# Shaping a minibinder against a sulfurtransferase

Our starting design is a 73-residue minibinder, modelled against a sulfurtransferase from Thiogranum longum.

Target sequence: MGQQLRNVPRDESGLLCDPHDWTPELARELAREDGIEELSEEHWRLIESLRNYYAKYHVPPSSTRICHDTHLTAEATHHLFPNCLEAWRIAGLPDPGEEAKAYLSAE

Starting binder: SDNGNLKEKIKEAEKFKDRLYEAVKKGKYKSTEEFLDYFREEFKKIYPDIDDMDLEELALIYARLVFIRLLNQ

Predicted structure:
């Protein structure tokens, strides 16, 4: 585990307590926890799409919005991350609430 | 800074979700269409320049979040 990740507070679900702590380097460390050794350009597009939408509206986007913003198919997005909650974690976004976590887990 | 502004916006989003939830519990809407109309009016007060496509997407997201909360009561 990298030194930055060791010193960054996370909740019991592994989500960053403070999204301000997020950096691209931290995202790489979080991804390695899920067995993603390198973040491709497609990974970064999806991460950025999540972060931009949340910064603006403070809820997770729909999968349709993500596919539109990234120019990826739904199948392609599922190949990038195990599920949308893991993508949320790697994007360094904070606990979105239990309703939203259930929503992300089902996507 | 951006971090402080983000925390304030998260609090506003939670208060907005709470208001929607309470309105549904009180029977303020008789249909999904009435809920969507209420959402559009209230959300535009927060984001007056919101794109119509985003507004429709957010209405469906917020509806789902509110209904998940109702199912957990």
């Amino acid at each position: 585990m990298g030194q930055q990740l060791r010193n960054v507070p996370r909740d019991e679900s592994g989500l960053l307590c403070d999204p301000h702590d997020w950096t691209p380097e931290l995202a790489r460390e979080l991804a390695r926890e899920d067995g993603i050794e390198e973040l491709s350009e497609e990974h970064w597009r999806l991460i950025e799409s999540l972060r931009n939408y949340y910064a603006k509206y403070h809820v997770p986007p729909s999968s349709t919005r993500i596919c539109h913003d990234t120019h990826l198919t739904a199948e392609a997005t599922h190949h990038l991350f195990p599920n949308c909650l893991e993508a949320w974690r790697i994007a360094g976004l904070p606990d979105p609430g239990e309703e939203a976590k259930a929503y992300l887990s089902a996507e | 800074s951006d971090n402080g502004n983000l925390k304030e916006k998260i609090k506003e989003a939670e208060k907005f979700k709470d208001r929607l939830y309470e309105a549904v519990k009180k029977g303020k809407y008789k249909s999904t269409e009435e809920f969507l109309d209420y959402f559009r009016e209230e959300f535009k007060k927060i984001y007056p320049d919101i794109d119509d496509m985003d507004l429709e997407e957010l209405a469906l997201i917020y509806a789902r979040l509110v209904f998940i909360r109702l199912l957990n009561q």

The binder's third helix lies across target Y53, Y57, V59, P61 and R65, and reaches E99 and Y103. The preceding loop meets target K56 through H58, while the first helix touches target P19, Y54 and H58. All structures and binding effects here are computed, not measured.

Each candidate carries replacements in the best binder so far, which we call the parent sequence.

## 1. Y to F at position 62

We begin in the third helix, where binder Y62 rests against target V59. With F, the candidate ranks lower and has no reliable pose. Only a hydroxyl is removed, and the original contact doesn't explain why that matters.

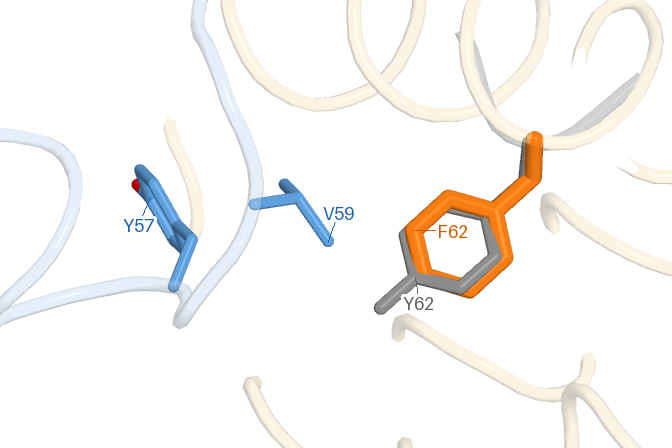
Y to F at position 62 near target Y57 and V59, with the old side chain gray, the new one orange and target residues blue. Throughout, dashed lines are the polar contacts of just the one model drawn; a bond that most other predictions lack is treated as absent in the text.

## 2. I to V at position 68

Further along that helix, binder I68 leans on target E99. The modelled interaction gets much weaker with V, and the binder's placement becomes uncertain. Being one carbon shorter, V may cover too little surface.

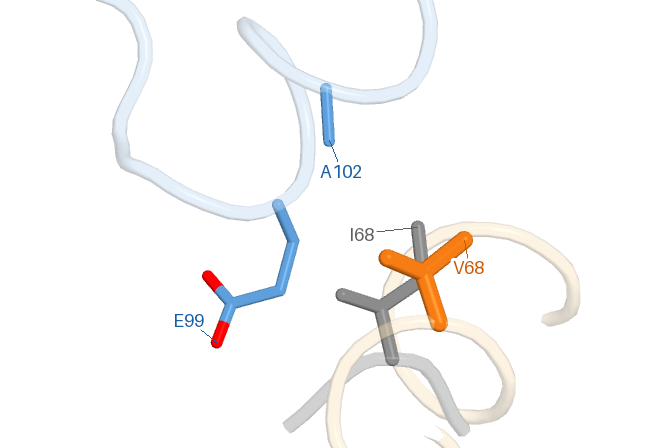
I to V at position 68, beside target E99 and A102.

## 3. Y to H at position 47, L to N at position 65

In the binder's loop, Y47 touches target Y57 and hydrogen-bonds to H58 and the K56 backbone. In its third helix, L65 meets target E99 and A100. Together, the replacements rank lower, leaving no dependable pose. Both reduce nonpolar surface, but we can't assign the loss to either.

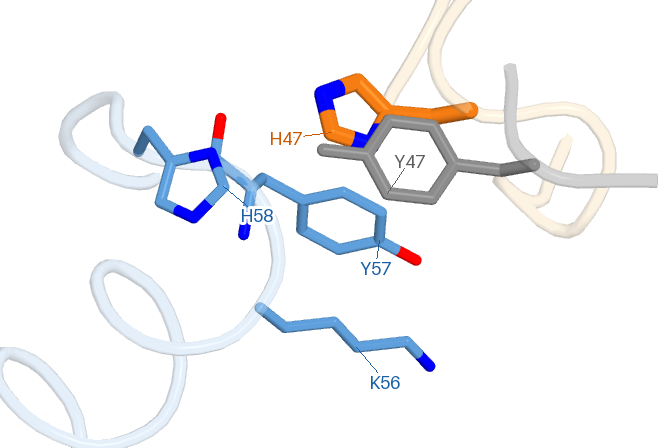
Y to H at position 47, with target K56, Y57 and H58.

## 4. I to F at position 61

Binder I61, midway along the third helix, sits against target P61. F ranks far lower, and no convincing pose emerges. A rigid aromatic ring is probably too bulky here.

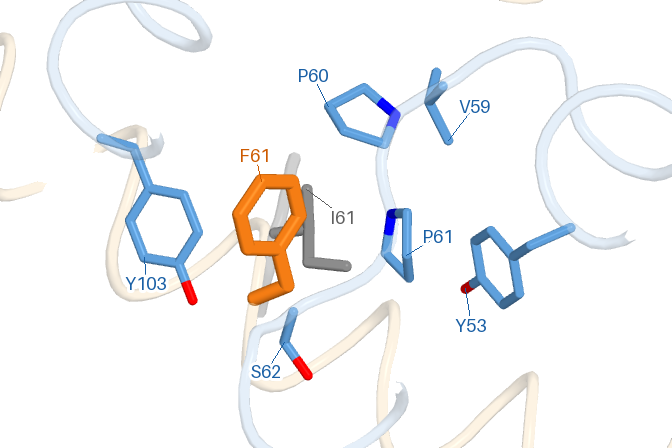
I to F at position 61, among target V59, P61, S62 and Y103.

## 5. R to A at position 69

Near the third helix's end, binder R69 lies against target E99 and forms a salt bridge with it. The modelled interaction weakens sharply with A, and the pose is unresolved. Both reach and charge are gone, and either could matter.

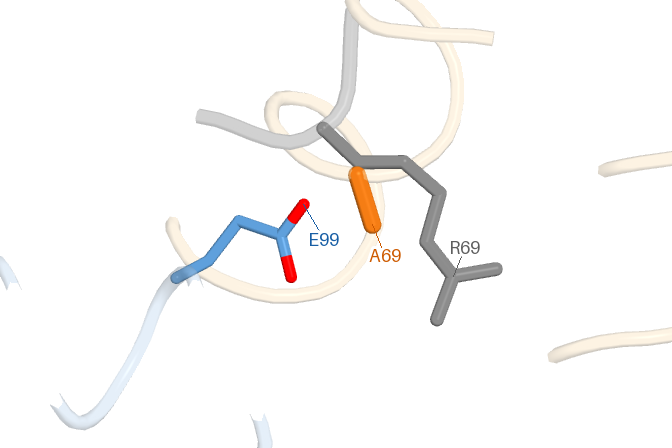
R to A at position 69, opposite target E99.

## 6. E to D at position 57

Binder E57, early in the third helix, touches target R65 and pairs with its charge. This candidate ranks far higher and becomes the parent sequence.

D57 still touches target R65, but trades the salt bridge for hydrogen bonds to Y53 and to both the side chain and backbone of S62. Binder M53 gains contact with target H68, and binder I61 with target S62 and Y103, although binder Y47 loses its bond to target H58. The shorter acid seems to fit these polar groups and let the helix settle closer.

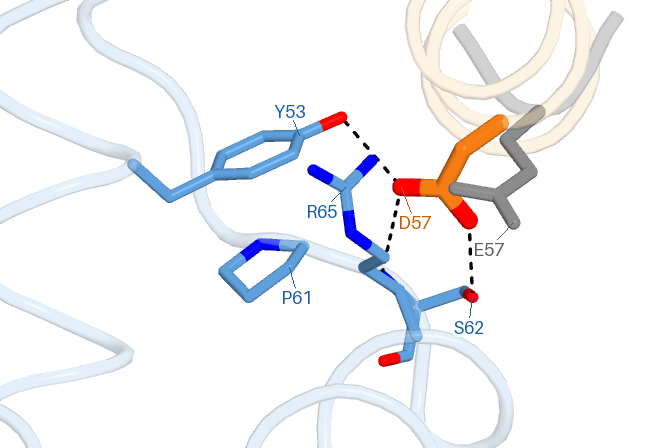
E to D at position 57, with target Y53, S62 and R65.

## 7. L to I at position 58

Next door, binder L58 nestles against target Y53 and Y57. With I, the modelled interaction is much weaker. I58 keeps both partners and adds target V59, while binder Y47 shifts its hydrogen bond from target K56 to H58. Branching near the backbone may suit this helix poorly, despite the extra contact.

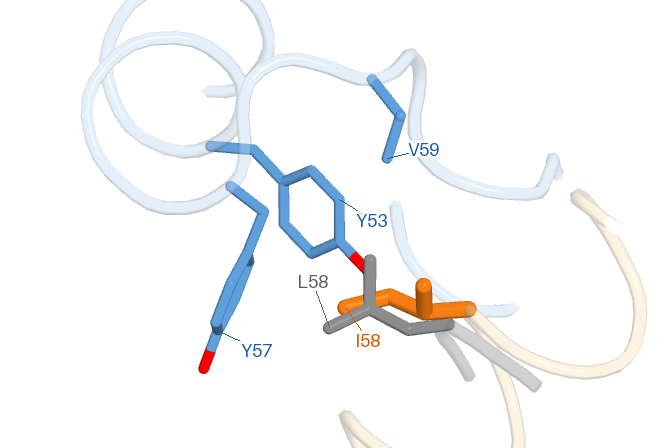
L to I at position 58, against target Y53, Y57 and V59.

## 8. L to E at position 6

In the first helix, binder L6 now touches target P19. Replacing it strengthens the modelled interaction, so E6 joins the parent sequence. E6 lies against target H58 instead. A polar side chain may suit that histidine, though no hydrogen bond or salt bridge appears.

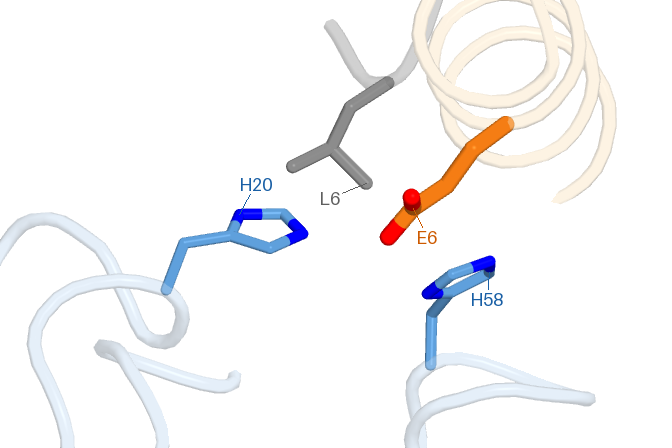
L to E at position 6 near target H20 and H58, with the old binder laid onto the new pose.

## 9. D to N at position 57, I to K at position 68

Binder D57 hydrogen-bonds to target Y53 and S62, while binder I68 covers target E99 and Y103. The pair ranks far lower. The pose moves, N57 merely touches target S62, and K68 finds no lasting partner. Lost hydrogen bonds and lost nonpolar contact could both contribute.

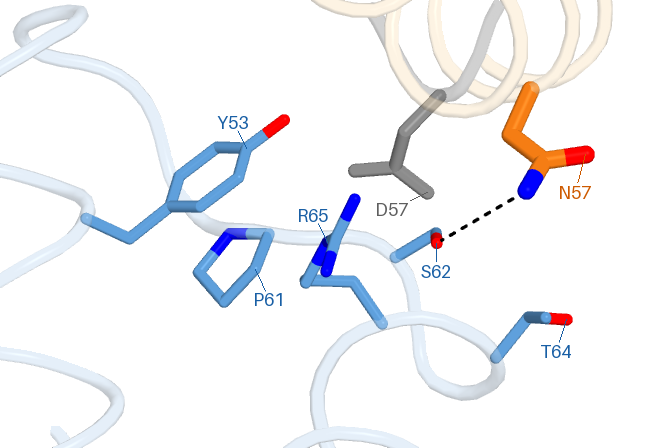
D to N at position 57, with target Y53, S62 and R65.

## 10. D to Q at position 57

Now binder D57, bonded to target Y53 and S62, changes alone. The modelled interaction gets weaker. Q57 touches target S62 and T64 without those bonds, and binder D54 moves its hydrogen bond from target Y57 to Y53. Since E also ranks below D, short reach probably matters here, perhaps alongside charge.

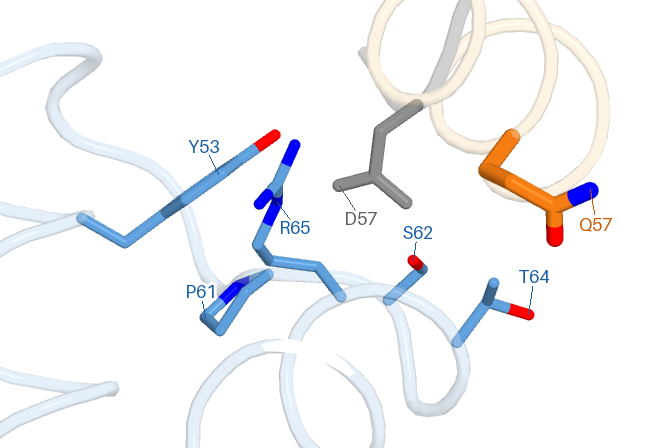
D to Q at position 57, near target Y53, S62 and T64.

## 11. Y to F at position 47

Back in the loop, binder Y47 contacts target Y57 and hydrogen-bonds to the K56 backbone. F ranks higher and is carried forward.

The hydrogen bond goes, but the ring stays on target Y57. Binder I10 now reaches that tyrosine too, and binder M53 meets target R65. Dropping the hydroxyl may free the ring to sit more comfortably.

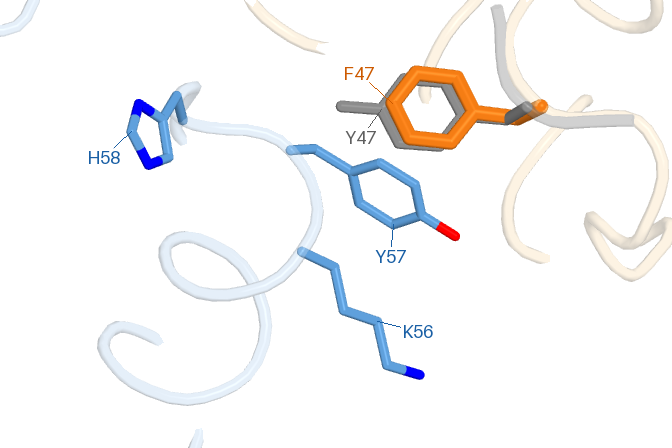
Y to F at position 47, beside target K56, Y57 and H58.

## 12. I to W at position 50

Binder I50, in the same loop, also rests on target Y57. W makes the modelled interaction far weaker. It touches target K56 and Y57, but binder I10 and F47 lose that tyrosine, and binder D57 loses its bond to target Y53. The large ring likely displaces its neighbours.

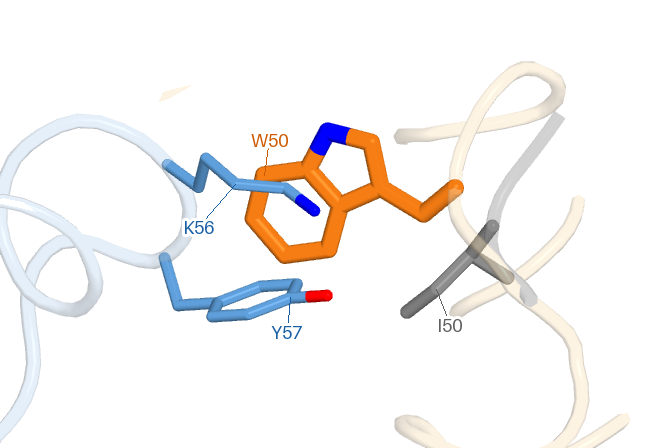
I to W at position 50, with target K56 and Y57.

## 13. I to K at position 10

From the first helix, binder I10 reaches target Y57 and H58. The candidate falls far lower in rank. K10 retains only target H58, suggesting that a flexible, charged chain is a poor substitute in the nonpolar cluster around the tyrosine.

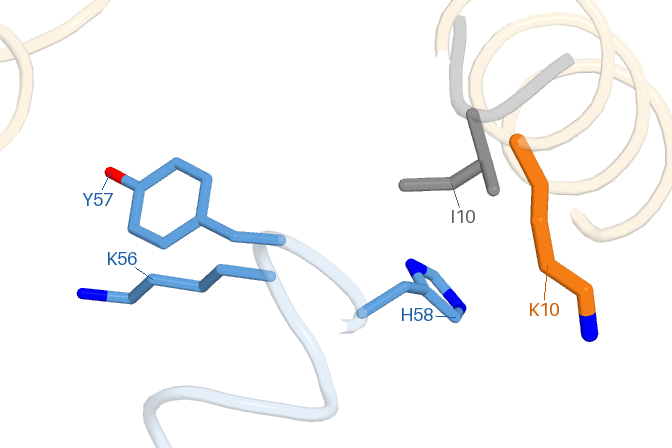
I to K at position 10, near target Y57 and H58.

## 14. I to M at position 50

We return to binder I50 and its contact with target Y57. M ranks much lower. It keeps that contact, yet binder I10 and F47 lose theirs, just as with W. The cluster seems to need a compact, branched shape here, beyond simple hydrophobicity.

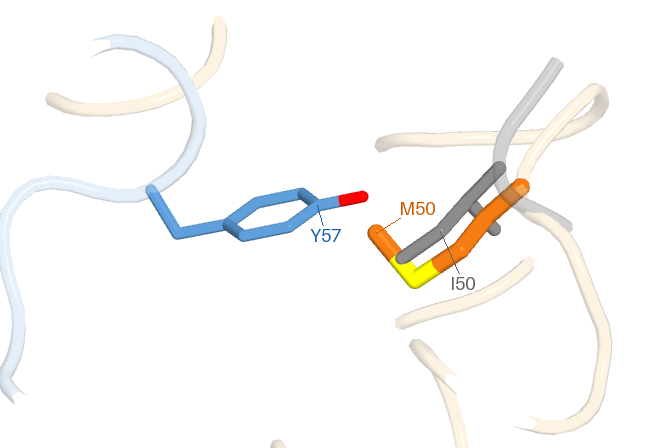
I to M at position 50, against target Y57.

## 15. K to Y at position 17, I to V at position 61

Binder K17, in the first helix, now has no persistent target partner. Binder I61 touches target V59, P61, S62 and Y103. The modelled interaction gets stronger, and both replacements enter the parent sequence.

Y17 only grazes target E99. V61 keeps its partners except target Y103, and binder R69 loses its salt bridge to target E99. These contacts don't explain the gain, and neither replacement can take the credit alone.

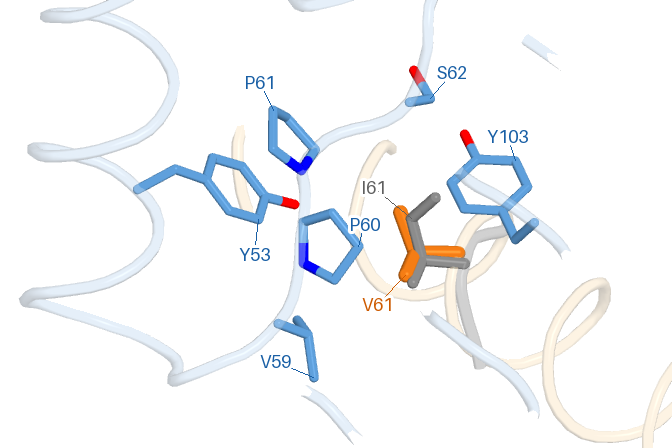
I to V at position 61, among target V59, P61, S62 and Y103.

## 16. D to H at position 57

Binder D57 bonds to target Y53 and S62 and touches R65. With H, the candidate ranks far lower. The binder shifts, and H57 bonds to the backbone of target P60 and S62, giving up the side-chain bonds. Binder D54 also loses a salt bridge to target K56. A ring apparently cannot reproduce the small acid's fit.

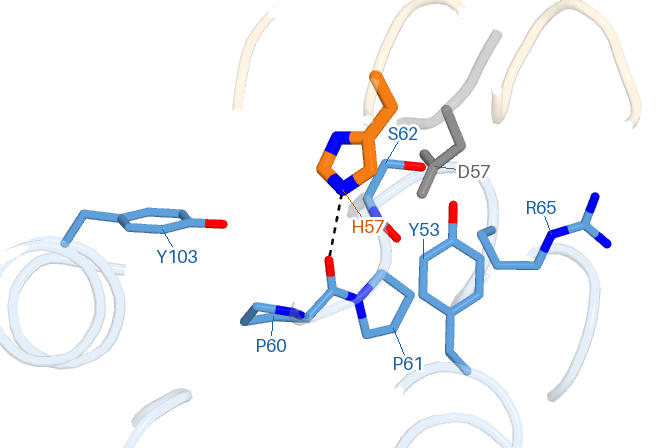
D to H at position 57, with target Y53, P60, S62 and R65.

## 17. R to E at position 64

Binder R64, in the third helix, lies against target Y103 and hydrogen-bonds to it. Reversing the charge leaves the ranking essentially unchanged, so the parent sequence stays. E64 keeps the contact without the bond, suggesting that the bond contributes little.

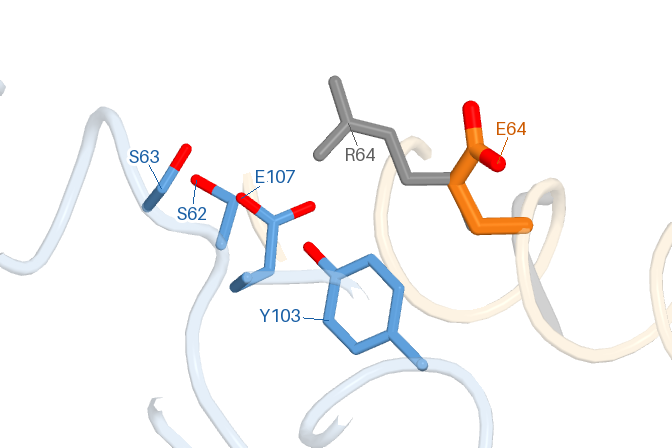
R to E at position 64, near target Y103 and E107.

## What this target wants

The best design is candidate 15, carrying E6, Y17, F47, D57 and V61. It ranks far higher than the start, with a confidently predicted interface.

Final binder: SDNGNEKEKIKEAEKFYDRLYEAVKKGKYKSTEEFLDYFREEFKKIFPDIDDMDLEDLALVYARLVFIRLLNQ

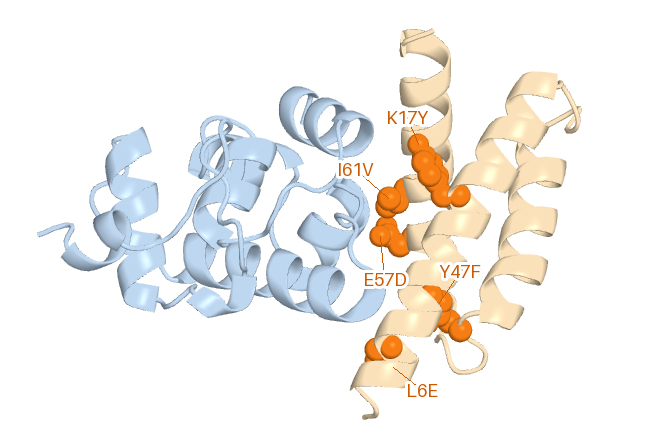
The final complex, with the target pale blue, the binder pale orange and side chains that differ from the start as orange spheres.

The predictions favor a closely fitted nonpolar cluster around target Y57, made from binder I10, F47, I50 and L58. Binder D54 borders it, forming salt bridges to target K56 and R65. At binder position 57, they favor a short acid that hydrogen-bonds to target Y53 and S62.

Further along, they favor a small branched side chain at binder position 61 and retaining Y62, both against target V59. Binder L65, I68 and R69 cover target E99, although the salt bridge there appears dispensable. Binder position 64 tolerates either charge, and position 6 prefers E to L.

The predictions argue against rings at binder positions 50, 57 and 61, a positive charge at 10, and trimming 68 or 69. Even similar nonpolar side chains rank far lower at 50 and 58, so match the shape as carefully as the chemistry.